Engineer: How does a small helical protein grip a site made mostly of loops, where nonpolar side chains lie among charges and exposed backbone groups? That is the problem posed by this acetyltransferase from Lactobacillaceae, or possibly one domain of it.

The target sequence is: MVDRLGVENAKKLQELLHQAYQGDEKLGIHFGATTVSYQGVIEHLKSTPTFAVKDEQQIIATVSVRLPWSNNPGPYALPHLGWVATNPAYQRQGKAKELIDWVIQEYVAKDLKAAAVSLGTALEHPWLRKTYQKLGFDEVETVRKFPDHQTVYLVKVLDEARYVKAKSIVSKNH

The starting minibinder, 63 residues long, is: MYTEEEIKEGLRTAFKEGPPEGNKELNIKRIREFFATKGMFVDEEIFRRLYEEAFEEFKKLLQ

Backbone model:
Amino acid sequence: MVDRLGVENAKKLQELLHQAYQGDEKLGIHFGATTVSYQGVIEHLKSTPTFAVKDEQQIIATVSVRLPWSNNPGPYALPHLGWVATNPAYQRQGKAKELIDWVIQEYVAKDLKAAAVSLGTALEHPWLRKTYQKLGFDEVETVRKFPDHQTVYLVKVLDEARYVKAKSIVSKNH
Amino acid sequence: MYTEEEIKEGLRTAFKEGPPEGNKELNIKRIREFFATKGMFVDEEIFRRLYEEAFEEFKKLLQ
Repeated sequence: MVDRLGVENAKKLQELLHQAYQGDEKLGIHFGATTVSYQGVIEHLKSTPTFAVKDEQQIIATVSVRLPWSNNPGPYALPHLGWVATNPAYQRQGKAKELIDWVIQEYVAKDLKAAAVSLGTALEHPWLRKTYQKLGFDEVETVRKFPDHQTVYLVKVLDEARYVKAKSIVSKNH
Repeated sequence: MYTEEEIKEGLRTAFKEGPPEGNKELNIKRIREFFATKGMFVDEEIFRRLYEEAFEEFKKLLQ
């Protein structure tokens, strides 16, 4: 069952993010989620739709949707997935994939009615890129936003006709 | 075709999902582009006015 998280979940979410991203530090990749403060998680939950799968009181997987009109949007005018994490004890059980698929279909496509969704991952972490490609995301751009890695942006198209039409109209605005 | 009220209702829904923050002009531009992906194509001046009306309504609801 997918829950939408409020600020009352901030401490448990902080702990999950710190645990889940520790592996990236061993690879020399430093994400902000690895060291995010409690207050930083509170502010995120106030501004950013965040979804989770729980086992009793424990968050086992989470994903956030950064909105185009927020102070932390993605690179495109699309809903942007971020803070994707799985509890290490539940890895390789497909929990994050199931959650992401649910959020894309039930929230992004149905509630937001978006024609596409984006996310970013580290170029230096090829396993995550292949995972997202299996979920229907295509790589569209690679940029260096941080000194220690490059970011690959991926997009999953949910409604091709609306997406293509929107791009042709928007791209004509300088 | 969408009426101005339908466009404002879409803005009300969007603001409930996440309060608009940061640079106003960038937010208006990005959410108008987002509305295009929903099939809602709105002139820039009309969209700006509706955005500001909906945002004022949203701020009152926070009280």

Analyst: Every structure and outcome here is a computational prediction, and none comes from an assay. At the start, the binder's first helix meets target R4, W69 and Y107, while its second helix runs past target P68, W69, P79 and A114. Each variant is compared with the parent, meaning the best design so far.

Engineer: What happens with F34→L, in the binder's second helix?

Analyst: The variant underperforms in silico. F34 rests against target P68, W69, P79, L112 and A114, whereas the leucine variant has no reliable pose. Leucine is nonpolar too, but presumably cannot cover this patch as a broad, flat ring does.

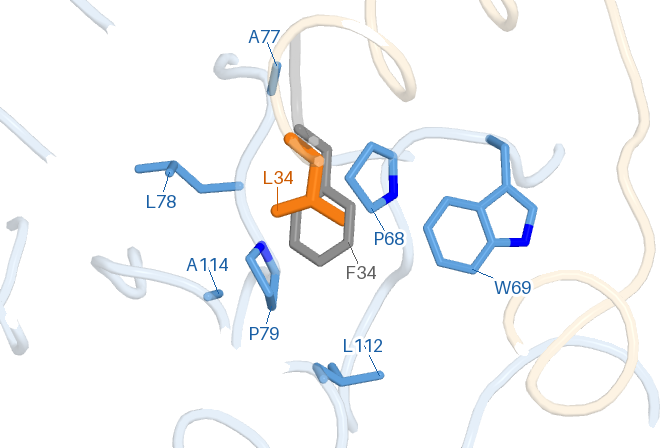
Binder F34→L, with the old side chain gray, the new one orange, and target residues including P68, W69 and P79 blue. In every panel, a dashed line is a polar contact in that particular model; the text goes by what most predictions agree on, which may be fewer bonds.

Engineer: And a polar replacement there, F34→Q?

Analyst: It is far less likely to bind, by the model. Again the binder cannot be placed with confidence. An amide would probably be costly to bury among the target's prolines and tryptophan, on top of losing the ring's packing.

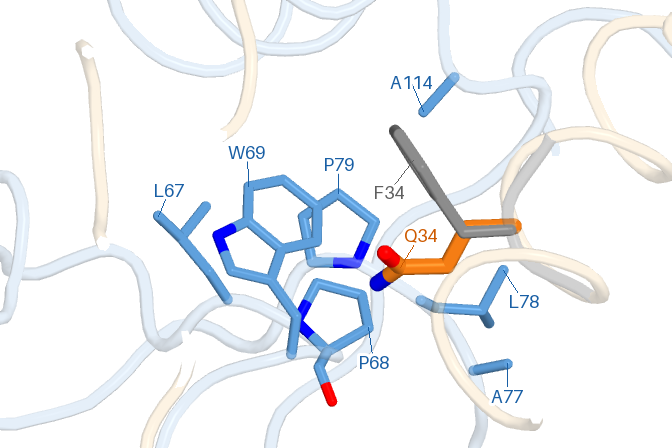
Binder F34→Q, laid onto the parent's pose beside target P68, W69, P79 and A114.

Engineer: What about K38→F, further along that helix?

Analyst: That is predicted to be deleterious. The lysine lies against target K113, and the variant's pose is too uncertain to show what the ring does instead, so the cause stays open.

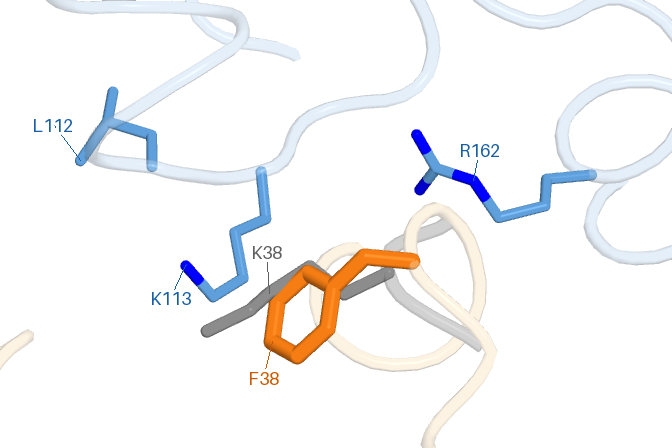
Binder K38→F with target L112, K113 and R162.

Engineer: How does F41→W fare, in the loop after that helix?

Analyst: It is predicted to be neutral, so F41 stays. Phenylalanine touches target K165 and I169, and tryptophan keeps only I169. Elsewhere, binder K38 gains a hydrogen bond to the backbone of target L112, while binder N27 loses one to that of W69. Such shifts may offset each other.

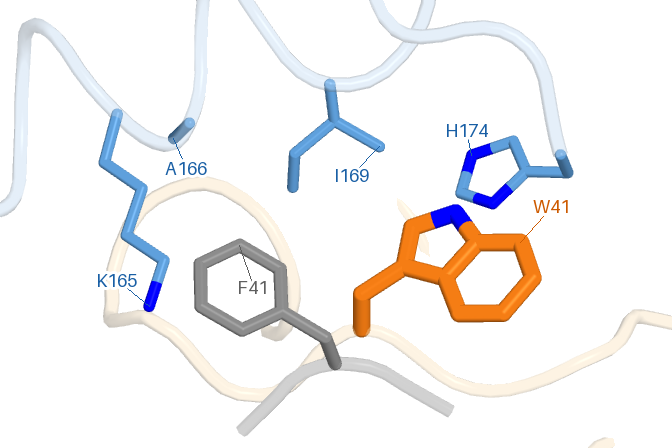
Binder F41→W with target K165, A166, I169 and H174.

Engineer: And P20→N, in the loop between the first two helices?

Analyst: The modelled interface improves greatly, and this variant becomes the parent. Proline only grazes target W69, while asparagine hydrogen-bonds to target N71, which binder E21 gives up. Binder R30 gains packing on target W69 and a hydrogen bond to the S70 backbone, and binder T37 reaches target A77, although binder N27 loses its bond to W69. The new amide may be responsible, or removing proline's constraint may let the loop settle differently.

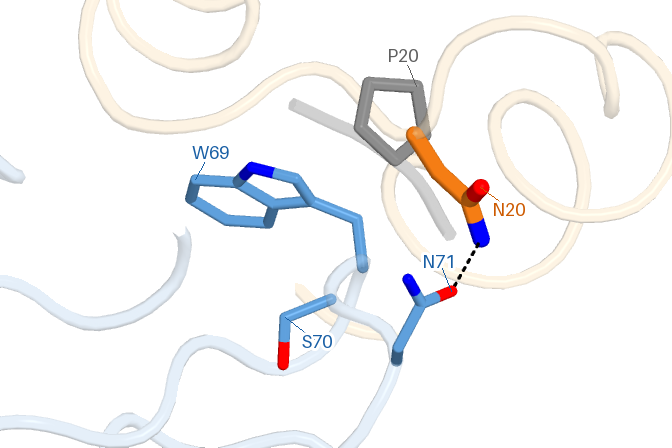
Binder P20→N with target W69, S70 and N71.

Engineer: What does E17→H do in the first helix?

Analyst: It underperforms the new parent in silico. Glutamate forms a salt bridge with target R4, and both packs against and hydrogen-bonds to target Y107. Histidine keeps the Y107 contacts and adds target L112, but loses the salt bridge, suggesting that the charge pair is worth more than the extra packing.

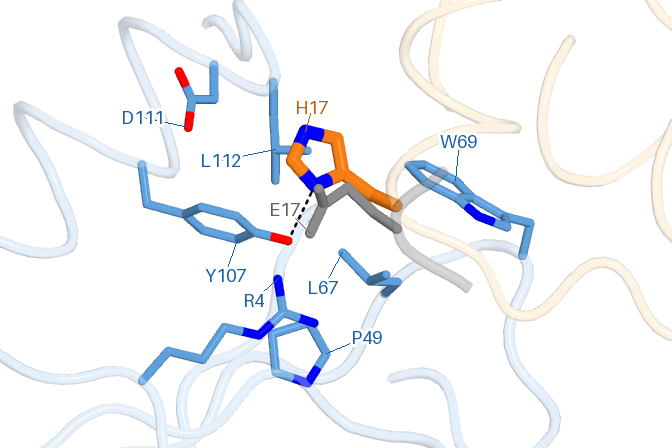
Binder E17→H with target R4, Y107 and L112.

Engineer: What about K38→I, in the second helix?

Analyst: The modelled interface deteriorates sharply. In this parent, lysine hydrogen-bonds to the backbone of target L112 and K113. Isoleucine trades those bonds for packing on target K113 and A114, keeping a backbone bond to R162. A branched, nonpolar side chain may sit poorly beside those polar backbone groups.

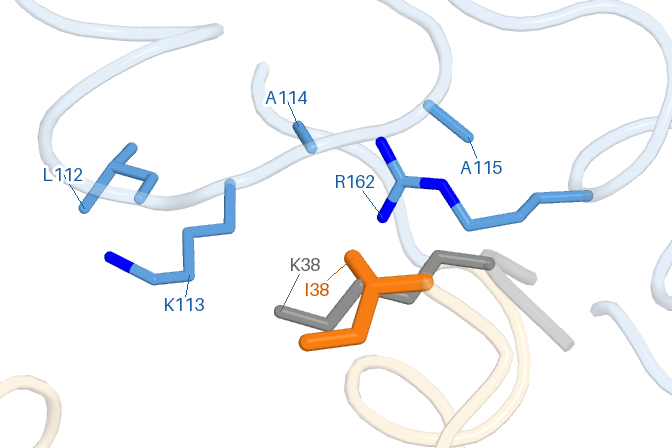
Binder K38→I with target L112, K113, A114 and R162.

Engineer: And E17→L, in the first helix?

Analyst: This variant is less likely to bind, by the model. Leucine lies against target Y107, D111 and L112 and bonds to Y107 through its backbone. However, the salt bridge to target R4 goes, as does binder A14's hydrogen bond to target W69. Once more, added packing does not seem to replace the charge.

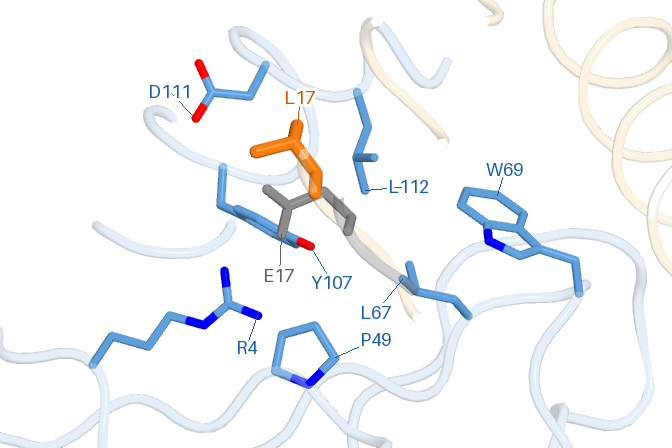
Binder E17→L with target R4, Y107, D111 and L112.

Engineer: How does K38→H compare with the parent?

Analyst: It performs about equally in silico, and lysine is retained. Histidine touches target A115 and makes none of the hydrogen bonds to target L112, K113 or R162. Losing bonds therefore cannot by itself explain the isoleucine result. Polarity may be what counts, since lysine and histidine have it, and phenylalanine and isoleucine lack it.

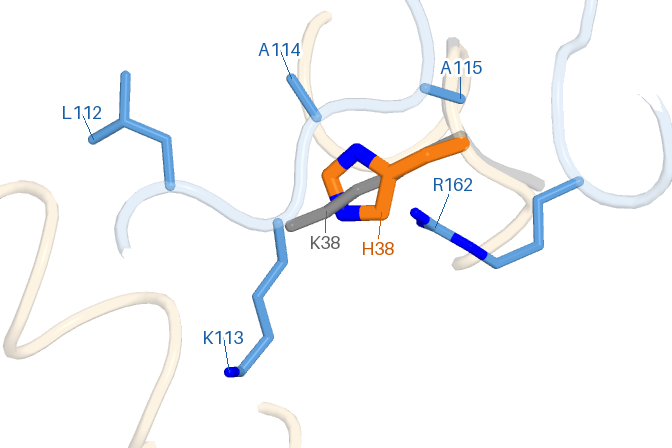
Binder K38→H with target L112, K113, A115 and R162.

Engineer: What comes of F34→V, in the second helix?

Analyst: It is predicted to be strongly deleterious. The parent's ring spans target P68, W69, P79 and A114, and with valine no trustworthy pose emerges. Valine is probably too short to bridge them, and its branching also suits helices poorly.

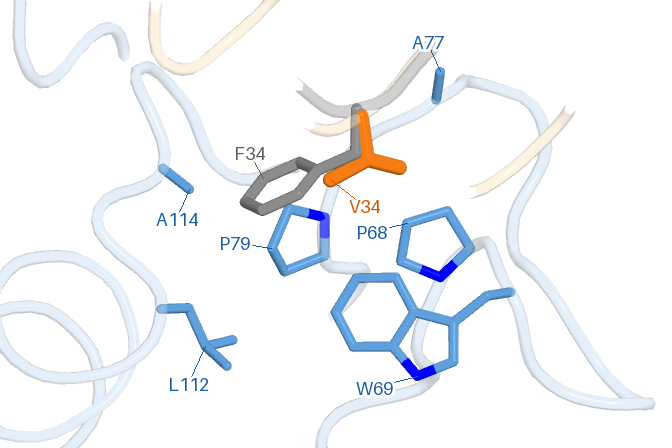
Binder F34→V with target P68, W69, P79 and A114.

Engineer: And A14→L, in the first helix?

Analyst: The modelled interface deteriorates. Alanine sits against target W69 and hydrogen-bonds to it through the binder's backbone. Leucine still touches W69 but loses that bond, perhaps because its bulk prevents a close approach.

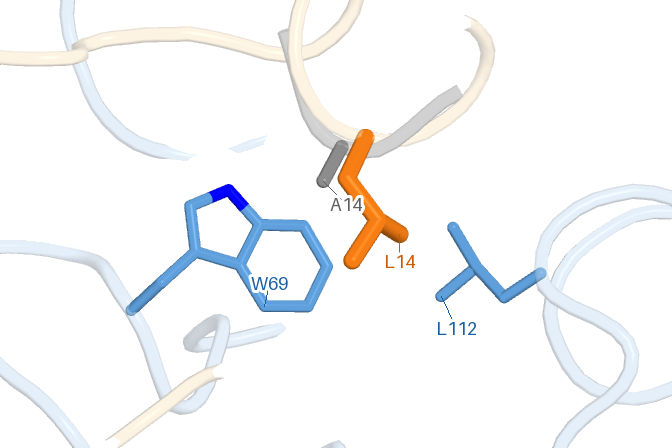
Binder A14→L with target W69 and L112.

Engineer: What about E17→D, a turn further on?

Analyst: The replacement is predicted to be neutral, and the parent keeps glutamate. Aspartate is shorter but preserves the salt bridge with target R4 and the bonding and packing with target Y107. Alongside histidine and leucine, this points to negative charge mattering more than length.

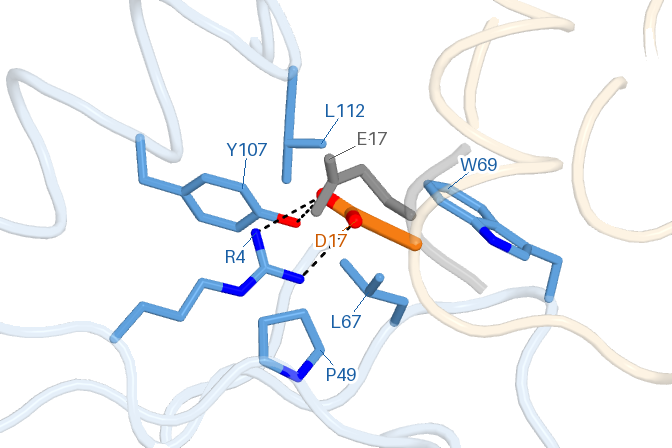
Binder E17→D with target R4 and Y107.

Engineer: How does A14→G turn out?

Analyst: It underperforms by a wide margin in silico. Glycine keeps the backbone hydrogen bond to target W69 but has no methyl group to rest on the ring, and it may also loosen the helix. Of the residues tried here, only alanine provides both the bond and the packing.

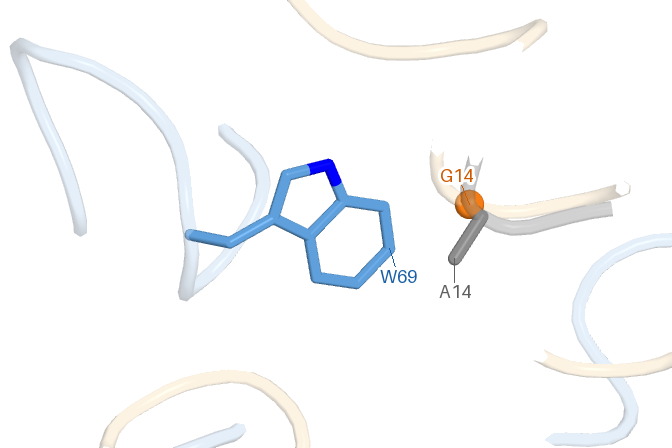
Binder A14→G with target W69.

Engineer: And E33→Q, in the second helix?

Analyst: The modelled interface is essentially unchanged, so E33 remains. Either side chain only brushes target A77, which suggests that this charge contributes little.

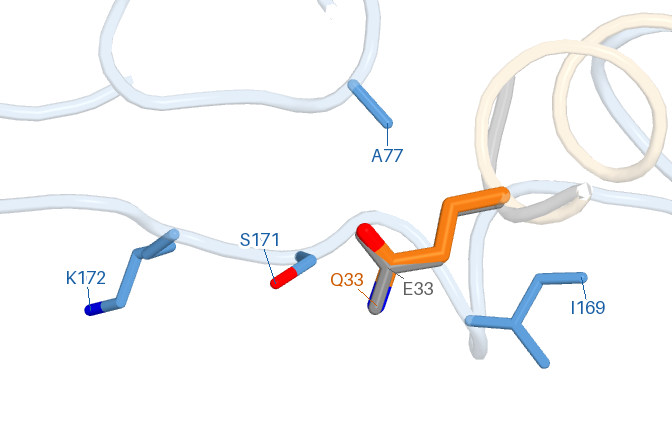
Binder E33→Q with target A77, I169, S171 and K172.

Engineer: What does R30→T do, a turn earlier?

Analyst: The variant is about as likely to bind, by the model, and is not carried forward. Threonine keeps arginine's packing on target W69 but drops the P68 contact and the bond to the S70 backbone. Binder P19 now touches target S70, which may compensate, or arginine's longer reach may be dispensable.

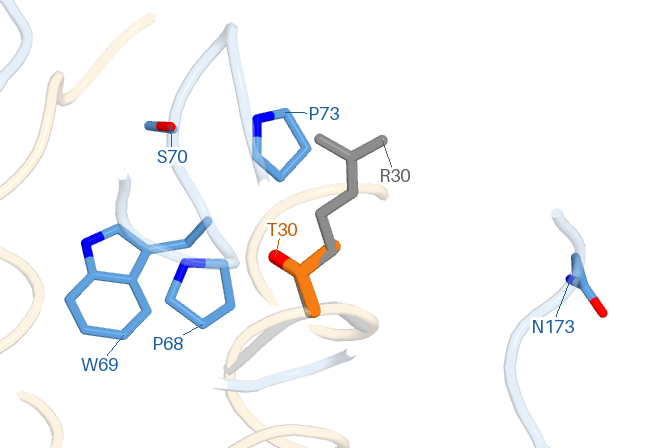
Binder R30→T with target P68, W69, S70 and P73.

Engineer: What about G18→N, just after the first helix?

Analyst: It outperforms the parent in silico and takes its place. Glycine makes a backbone hydrogen bond to target W69, whereas asparagine only skims target L67, W69 and S70. These contacts do not explain the gain.

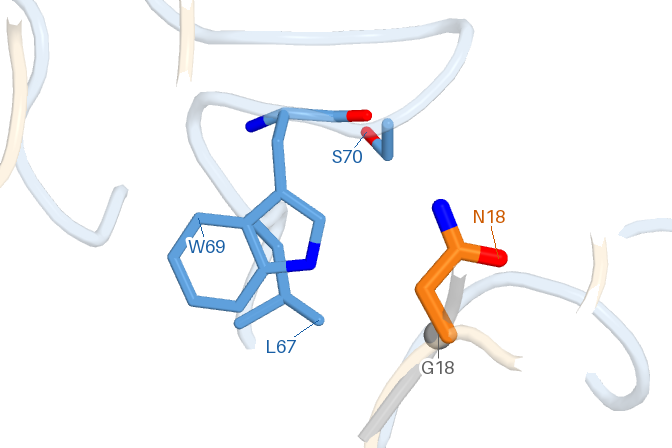
Binder G18→N with target L67, W69 and S70.

Engineer: And A36→F, in the second helix?

Analyst: That variant is much less likely to bind, by the model. Alanine hardly reaches target V164, and phenylalanine makes only glancing contact with target A166 and V170. Nearby, the backbone-to-backbone bonds from binder T37 to target V164 and from binder G39 to target R162 disappear. Binder F41 shifts from target V164 to K165 and A166, and T37 bonds to the backbone of target A77. The ring plausibly disrupts the backbone pairing, with too little in return.

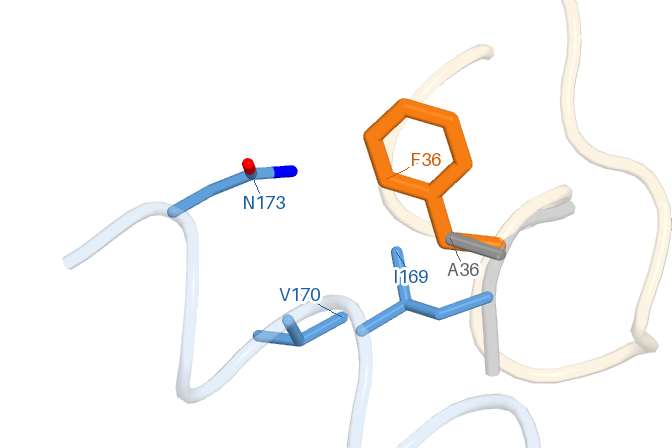
Binder A36→F with target I169, V170 and N173.

Engineer: How does the neighbouring replacement T37→F fare?

Analyst: It is predicted to be deleterious. Phenylalanine keeps threonine's packing on target A77 and L78 and adds Y163, A166 and K167, but its backbone bond moves from target V164 to A115. Binder G39 loses its bond to target R162, and binder F41 leaves V164. As with A36→F, the original pairing appears more valuable than the new contacts.

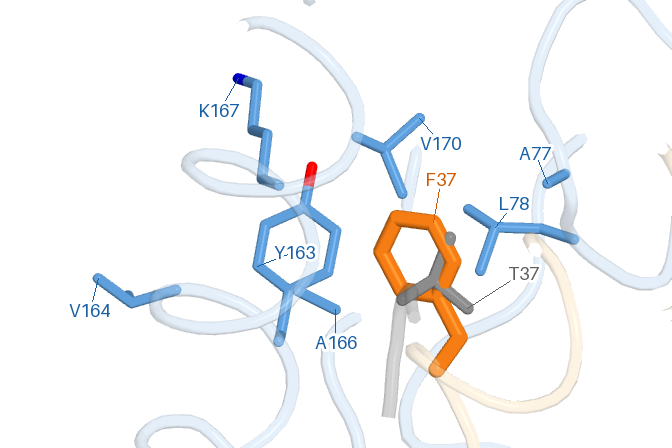
Binder T37→F with target A77, L78, Y163, V164 and A166.

Engineer: And F34→M, in the same helix?

Analyst: The modelled interface deteriorates severely. Phenylalanine's packing on target P68, W69, P79 and A114 gives way to an uncertain pose. Methionine is long and nonpolar but flexible, so the patch seems to need the ring's shape as well as its hydrophobicity.

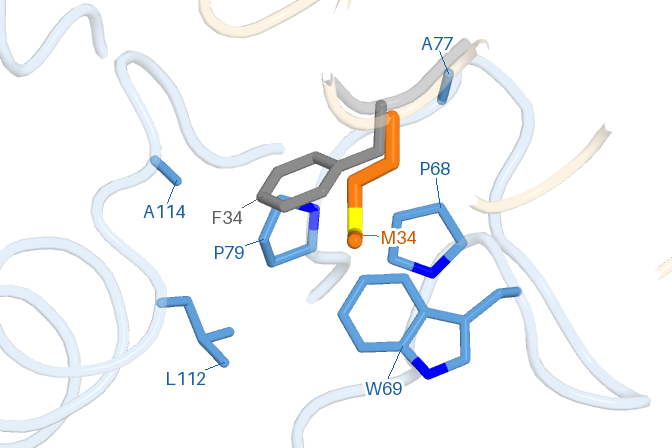
Binder F34→M, laid onto the parent's pose beside target P68, W69, P79 and A114.

Engineer: Which design is best overall?

Analyst: The one carrying P20→N and G18→N. It is far more likely to bind than the starting design, by the model, and its interface is predicted with confidence.

Its sequence is: MYTEEEIKEGLRTAFKENPNEGNKELNIKRIREFFATKGMFVDEEIFRRLYEEAFEEFKKLLQ

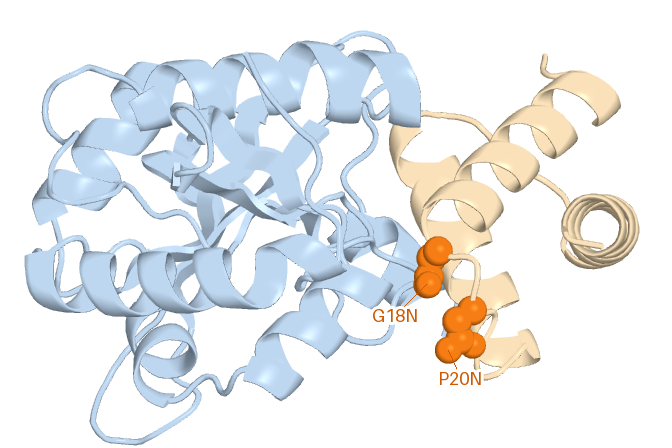
The whole final complex, with the target pale blue, the binder pale orange, and the side chains from G18→N and P20→N as orange spheres.

Engineer: So what does this target want from a binder?

Analyst: The predictions favor close packing around target W69, supplied by binder A14, R30, I31 and F34. Position 34 prefers phenylalanine to leucine, valine, methionine or glutamine, though other aromatics are untested. Position 14 prefers alanine to a bulkier side chain or none. Binder position 17 does best with an acid of either length facing target R4, and position 38 with a polar residue, lysine or histidine.

In the binder's loop, they favor asparagine at 20, within hydrogen-bonding reach of target N71, and at 18, for reasons that remain unclear. They also favor keeping the backbones of binder T37 and G39 paired with target V164 and R162, so bulky rings at 36 and 37 are best avoided. Binder positions 30, 33 and 41 tolerate the replacements tried. Extra nonpolar contact is a poor trade in these predictions when it costs the salt bridge or the backbone pairing.